# Fitting a nanobody to a bacterial DNA repair protein

The surface this nanobody covers is a stretch of helix near one end of the target chain, together with the loops beside it. The target is a bacterial methylated-DNA--protein-cysteine methyltransferase.

Target sequence: MTSSTLRVLTSPIGPIRIEVLDGRVRHVGIADGTEPATPTPAEHSGDAAVASVAVEQVQEYLDRRRTRFDLPLDLPGTPFQRSVWEVLQGIPYGETISYGELARRVGNPAAQRAVGGANRSNPIAIVVPCHRVIGADGGLGGYAFGVERKRWLLDLEQG

Starting nanobody: QVQLVESGGGSVQAGGSLRLSCAASGYTSSISSMGWFRQAPGKEREGVAALYWASGKTYYADSVKGRFTVSLDNAKNTVYLQMNSLKPEDTALYYCAASLKWTKKLLEPEKYSYWGQGTQVTVSA

A model of the two together, with the target as the first chain:
């Protein structure tokens, strides 16, 4: 029926869960390491293939062997959320922008709080780089998986 | 909310070694980066070596690369600066500093809000 394919990758910041449905990555999250991470069998061979590629690319990123992702993504959200997440995908590896700059790039310079909310609601962490948005003063703001993990990802991308 | 205490300074002859320590206390889980800075008389404070707290990735000023090593002991919340092959031009007051905010410019003193009192290093010819 509509079962997703789940893969779990160990990492220094906790287990990374990757969900694939209908041939597209729909969720990447970072768990606390205390929850069971049981992979589900793929119901379709295409989903298994996408999940394997996603695990490989995330592992390569963690090893500093990859700076860009090439994965089919499913990013369901409001038109505003999708516009924010599209801008995030354009932030280069190792770079950051401010929340104010994010608001400007989505075409609404006054919407700093709203883009912050959309940034935190990103369903596909790491691959859609919401961690690359920080305060103009270097403040980390929020991160769905904790500021410590956001800091770790930022540090990783510095070489 | 972060307190930093340096130790390990002193006098050595050129070619000698010293190890500086910086014990961090208080809100240490919020530290983003820590660094060593120095100021010689009549000069501006300059970055020497620094690291990201979470990843341990290190950075060095060109003048000390290959001679100095910065490291972190997470269990003791202590950052070290191992200084080898010391030269008279390394003579300075050495400061430990911490930042709770993220930056890619780890050797810039203005990026740091918490500072130790400093420990003197004197290298005689």
């Amino acid at each position: 029926m509509t079962s997703s394919t789940l893969r779990v990758l160990t990492s220094p910041i906790g287990p990374i869960r990757i969900e694939v449905l209908d041939g597209r990555v729909r969720h990447v999250g970072i768990a606390d390491g205390t929850e069971p991470a049981t992979p589900t069998p793929a119901e379709h061979s295409g989903d298994a293939a996408v999940a394997s590629v996603a695990v490989e690319q995330v592992q390569e990123y963690l090893d500093r062997r990859r700076t860009r992702f090439d994965l089919p993504l499913d990013l369901p959200g409001t038109p505003f959320q999708r516009s924010v997440w599209e801008v995030l995908q354009g932030i280069p590896y190792g770079e950051t922008i401010s929340y104010g700059e994010l608001a400007r790039r989505v075409g609404n310079p006054a919407a700093q709080r709203a883009v912050g909310g959309a940034n935190r609601s990103n369903p596909i962490a790491i691959v859609v780089p919401c961690h690359r948005v920080i305060g103009a003063d270097g403040g980390l703001g929020g991160y769905a998986f904790g500021v410590e993990r956001k800091r770790w990802l930022l540090d990783l991308e510095q070489g | 909310q972060v307190q930093l205490v340096e130790s390990g300074g002193g006098s050595v002859q050129a070619g000698g070694s010293l190890r500086l320590s910086c014990a961090a206390s208080g809100y240490t889980s919020s530290i983003s980066s820590m660094g060593w800075f120095r100021q010689a008389p009549g000069k501006e404070r300059e970055g020497v070596a620094a690291l990201y707290w979470a990843s341990g990735k290190t950075y060095y000023a060109d003048s000390v690369k290959g001679r100095f090593t910065v490291s972190l002991d997470n269990a003791k919340n202590t950052v070290y600066l191992q200084m080898n092959s010391l030269k008279p031009e390394d003579t300075a007051l050495y400061y430990c500093a911490a930042s709770l905010k993220w930056t890619k410019k780890l050797l810039e003193p203005e990026k740091y809000s918490y500072w130790g009192q400093g420990t003197q290093v004197t290298v005689s010819a």

All structures and outcomes here are computed, so any effect on binding is a prediction and not a measurement. Residues are numbered sequentially along each chain, without an antibody numbering scheme. Each candidate adds a mutation to the best design so far and is compared with it.

## 1. What does valine do at position 102?

W102V scores below the starting design. In the nanobody's CDR3 loop, W102 lies against the target's T96, I134, L140, L154 and Q158 and hydrogen-bonds to D155 and the G138 backbone. Valine, probably too small to span that surface, leaves the binder without a reliable placement.

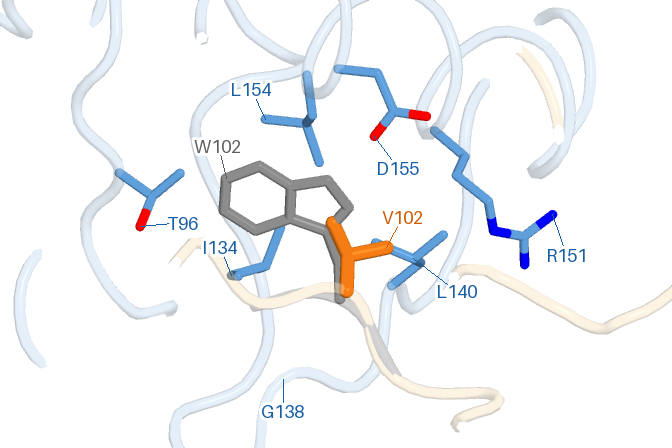
W102V laid onto the earlier pose near I134, L154 and D155, with the old side chain gray, the new one orange and target residues blue. Dashes in these pictures mark polar contacts in a single prediction; the text counts only contacts that most of the models share.

## 2. How does tyrosine compare there?

W102Y also scores lower, and its placement is uncertain. An aromatic ring alone seems insufficient: tyrosine has neither the breadth of tryptophan nor its ring NH, a likely donor to the target's D155.

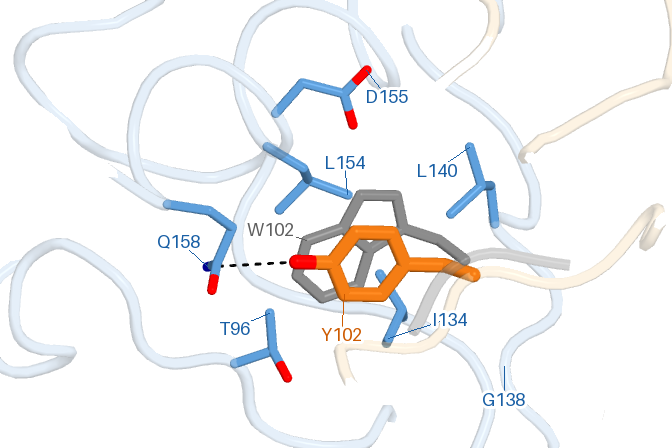
W102Y near the target's L140, L154 and D155.

## 3. What about histidine at 59?

Y59H, in CDR2, scores about level, so the starting design stays. Tyrosine's hydrogen bond to the target's Q158 backbone goes, and histidine makes no lasting contact. A new backbone hydrogen bond from the binder's S55 to D155 may compensate.

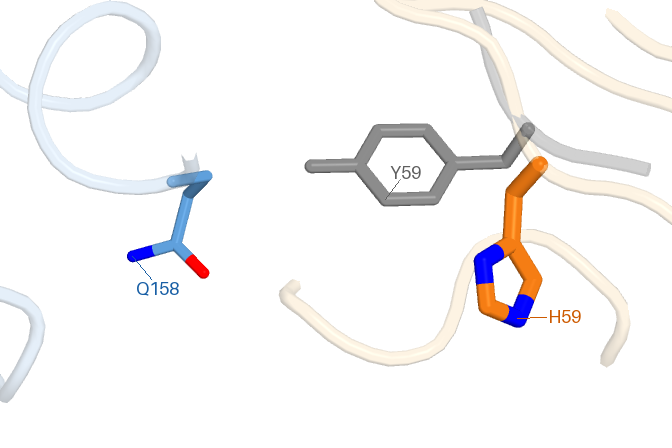
Y59H beside the target's Q158.

## 4. How does leucine fare at 57?

K57L scores above the starting design and is carried forward. Both side chains rest against the target's G159, and the binder's neighbouring S55 gains a hydrogen bond to D155. Lysine had no salt bridge here, so a nonpolar side chain may cover this spot at less cost.

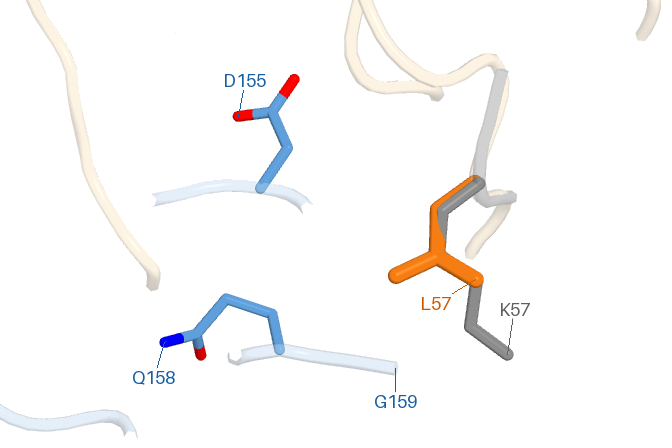
K57L near the target's D155, Q158 and G159.

## 5. What happens with histidine at 52?

Y52H scores below the best design so far. This CDR2 tyrosine lies against the target's D155 and Q158. Histidine hydrogen-bonds to D155 but loses Q158, which suggests that reach matters.

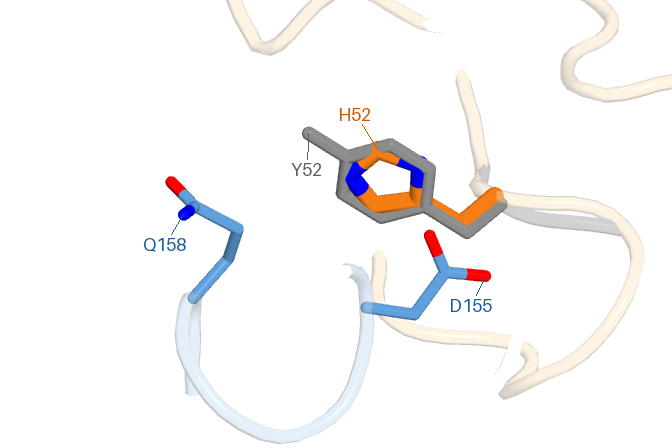
Y52H beside the target's D155 and Q158.

## 6. How does a ring at 101 compare with a charge?

K101Y scores lower. The CDR3 lysine runs along the target's D137 and G138, forming a salt bridge with D137. Neutral tyrosine cannot form that pair, a plausible reason why the complex is no longer modelled with confidence.

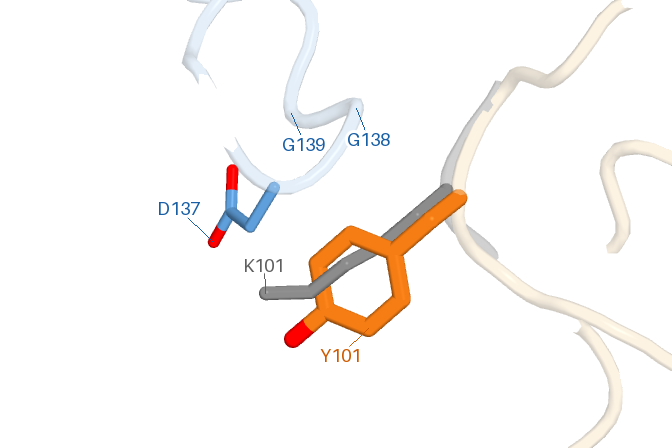
K101Y near the target's D137, G138 and G139.

## 7. What does asparagine do at 32?

S32N scores far below the best design so far. In CDR1, S32 hydrogen-bonds to the target's R151. Asparagine is polar too, but its larger amide may not fit the same geometry, and no dependable binding arrangement emerges.

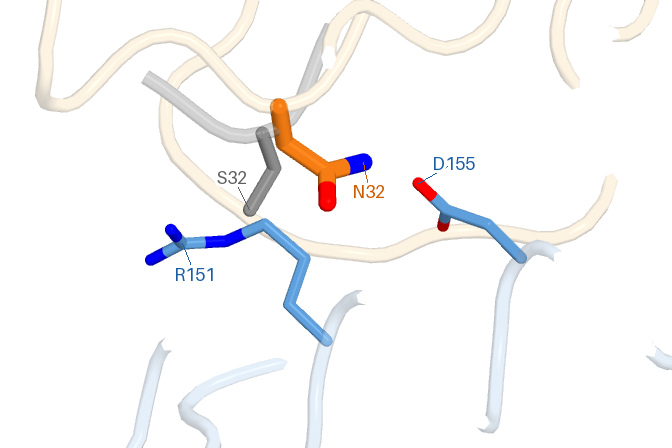
S32N near the target's R151 and D155.

## 8. Are lysine and arginine interchangeable at 104?

With K104R, the candidate scores lower. In CDR3, K104 now forms a salt bridge with the target's E95 and touches Q158. Arginine keeps the charge, yet the binder's position becomes uncertain, for reasons the contacts do not reveal.

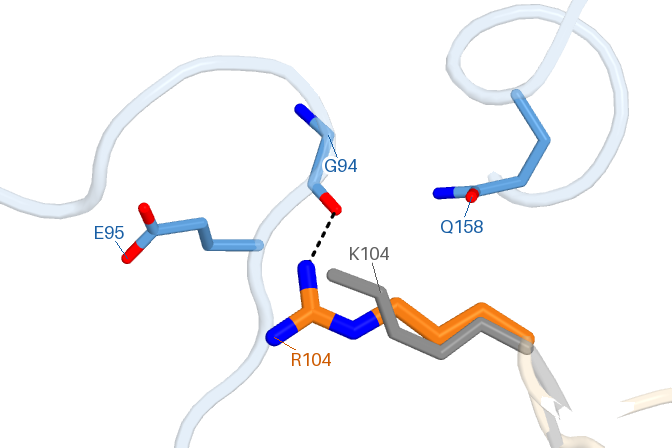
K104R near the target's G94, E95 and Q158.

## 9. What about glycine at 102?

W102G scores far lower. Glycine removes the side chain that meets the target's L154, D155 and Q158, and no credible pose remains. It could in principle keep the backbone bond to G138, so all three substitutions here point to the tryptophan side chain itself.

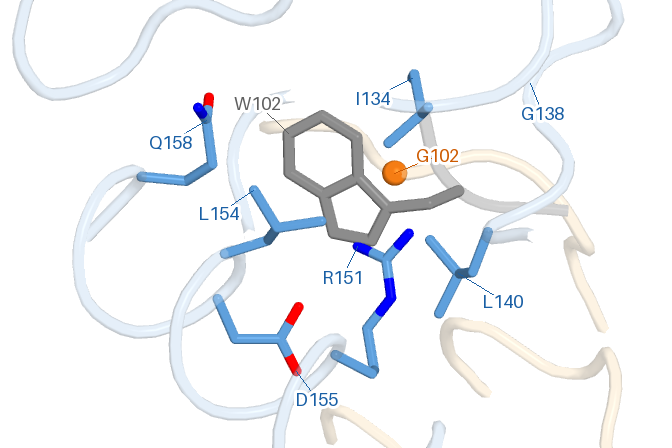
W102G near the target's G138, L154, D155 and Q158.

## 10. How does isoleucine fare at 55?

S55I scores higher and joins K57L in the best design so far. Serine's hydrogen bonds to the target's D155 give way to isoleucine lying against both W152 and D155, while the binder's A54 picks up a backbone hydrogen bond to D155. Covering the nonpolar W152 ring probably helps.

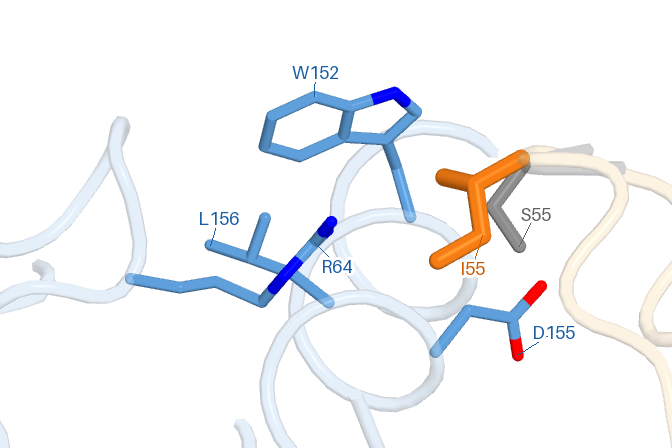
S55I near the target's W152, D155 and L156.

## 11. What does glutamine do at 31?

The I31Q candidate scores far below the best design so far, with no trustworthy placement. I31 only grazes the target's R151, so its contacts do not explain the drop. It may help shape CDR1 next to S32.

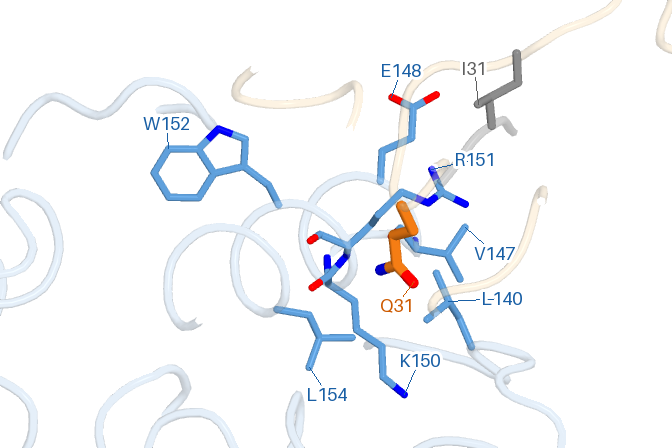
I31Q laid onto the earlier pose near the target's V147, R151 and L154.

## 12. How does arginine compare at 101?

K101R scores about the same and is not kept. Arginine reproduces lysine's contacts with the target's D137 and G138, including the salt bridge. Together with the tyrosine result, this suggests that positive charge is what counts here.

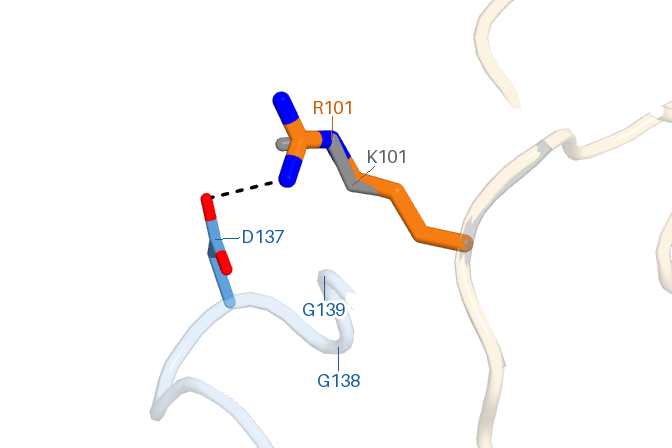
K101R near the target's D137, G138 and G139.

## 13. What happens with glycine at 32?

S32G scores far lower. Glycine has no hydroxyl to offer the target's R151, and the predicted complex becomes unreliable. With both a larger and a smaller residue faring badly, serine's size and hydrogen bond seem to matter together.

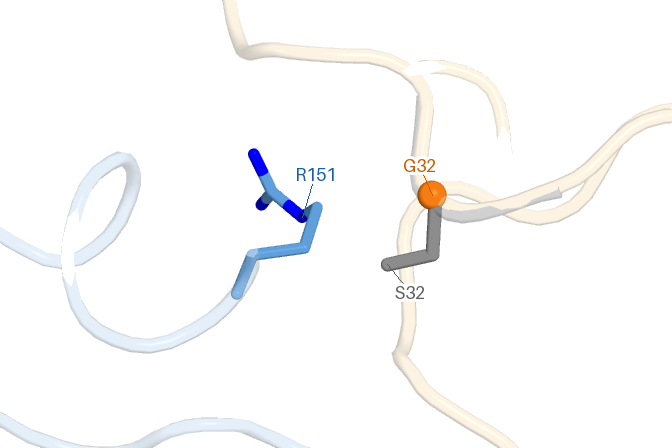
S32G laid onto the earlier pose beside the target's R151.

## 14. What about threonine at 57?

L57T scores below the best design so far. Leucine by now touches the target's Q158 and G159, and threonine trades both for a hydrogen bond to R64. As with lysine, a polar residue seems less suited to this spot.

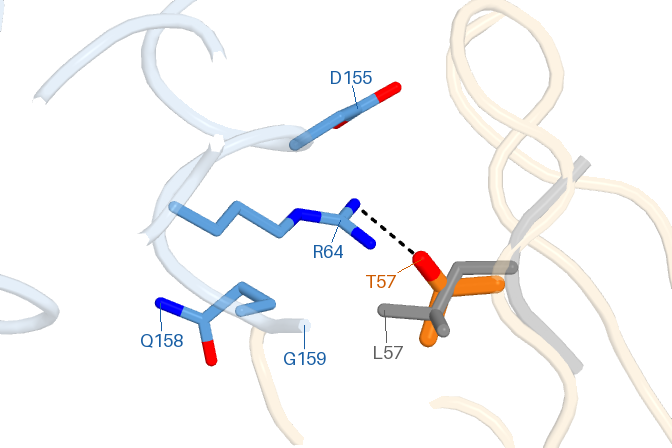
L57T near the target's R64, Q158 and G159.

## 15. What does a negative charge do at 29?

S29D scores roughly even and is left out. This CDR1 serine makes a backbone hydrogen bond to the target's R151, whereas aspartate only brushes that arginine, forming no salt bridge. Elsewhere, the binder's K104 gains a hydrogen bond to the G94 backbone, perhaps offsetting the loss.

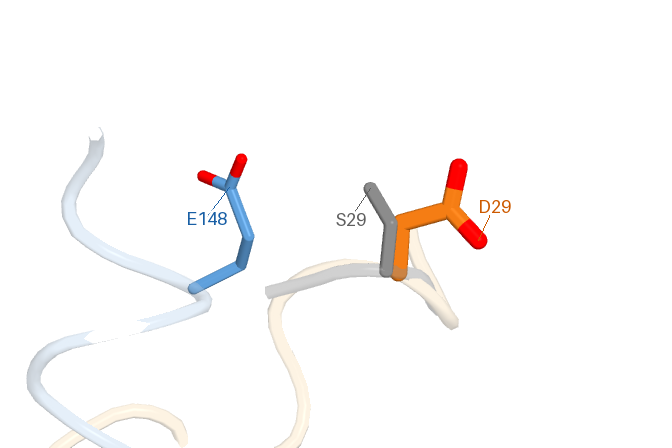
S29D with the target's E148.

## 16. How does arginine fare at 52?

Y52R scores above the best design so far and is kept. Arginine preserves tyrosine's contacts with the target's D155 and Q158 and adds a salt bridge to D155. Unlike histidine, it combines reach with a dependable positive charge. That apparently outweighs the binder's A54 losing its contact with W152 and its bond to D155.

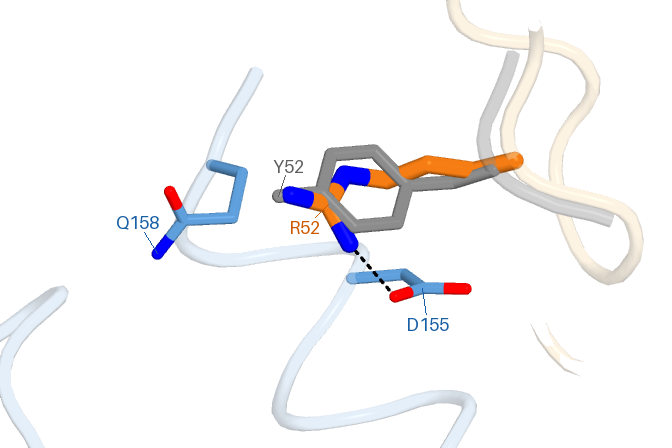
Y52R beside the target's D155 and Q158.

## 17. What happens with tryptophan at 55?

I55W scores lower. Tryptophan keeps the target's W152 and D155, reaches R64 and L156, and hydrogen-bonds to the W152 backbone, while the binder's A54 touches W152 again. These contacts do not explain the result, but they show that a wider footprint need not score higher.

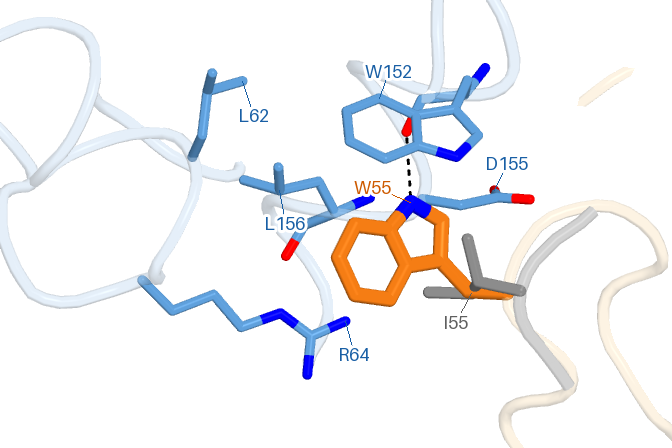
I55W near the target's R64, W152, D155 and L156.

## 18. How does arginine at 101 fare alongside R52?

K101R again scores about level, so lysine stays. The salt bridge to the target's D137 and the contact with G138 persist with either side chain.

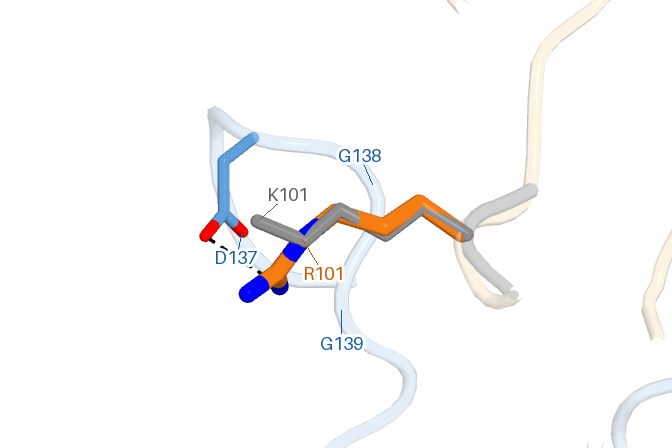
K101R beside the target's D137, G138 and G139.

## What does this target want from a binder?

The best design overall carries Y52R/S55I/K57L, all in CDR2. It scores far above the starting design, and its interface is predicted with moderate confidence.

Final nanobody: QVQLVESGGGSVQAGGSLRLSCAASGYTSSISSMGWFRQAPGKEREGVAALRWAIGLTYYADSVKGRFTVSLDNAKNTVYLQMNSLKPEDTALYYCAASLKWTKKLLEPEKYSYWGQGTQVTVSA

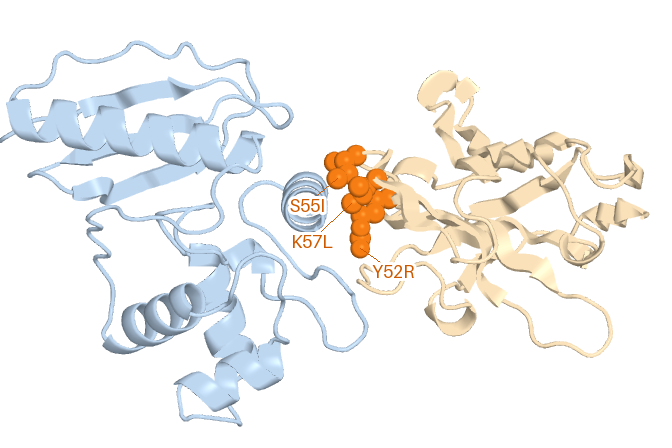
The final complex, with the target pale blue, the binder pale orange and the side chains that differ from the start as orange spheres.

The predictions favor tryptophan at binder position 102, lying against the target's T96, L154 and Q158 and hydrogen-bonding to D155 and G138. They also favor positive charges facing the target's acidic residues: arginine at 52 for D155, lysine or arginine at 101 for D137, and lysine at 104 for E95.

Along the helix and chain end, they favor medium-sized nonpolar side chains, with isoleucine at 55 against W152 and leucine at 57 against Q158 and G159. In CDR1, they favor keeping S32 for its bond to R151, along with its neighbour I31.

The changes to avoid, by these predictions, are a smaller residue at 102, asparagine or glycine at 32, glutamine at 31, tyrosine at 101 and arginine at 104. In CDR2, histidine at 52, tryptophan at 55 and threonine at 57 each add a hydrogen bond and still score lower.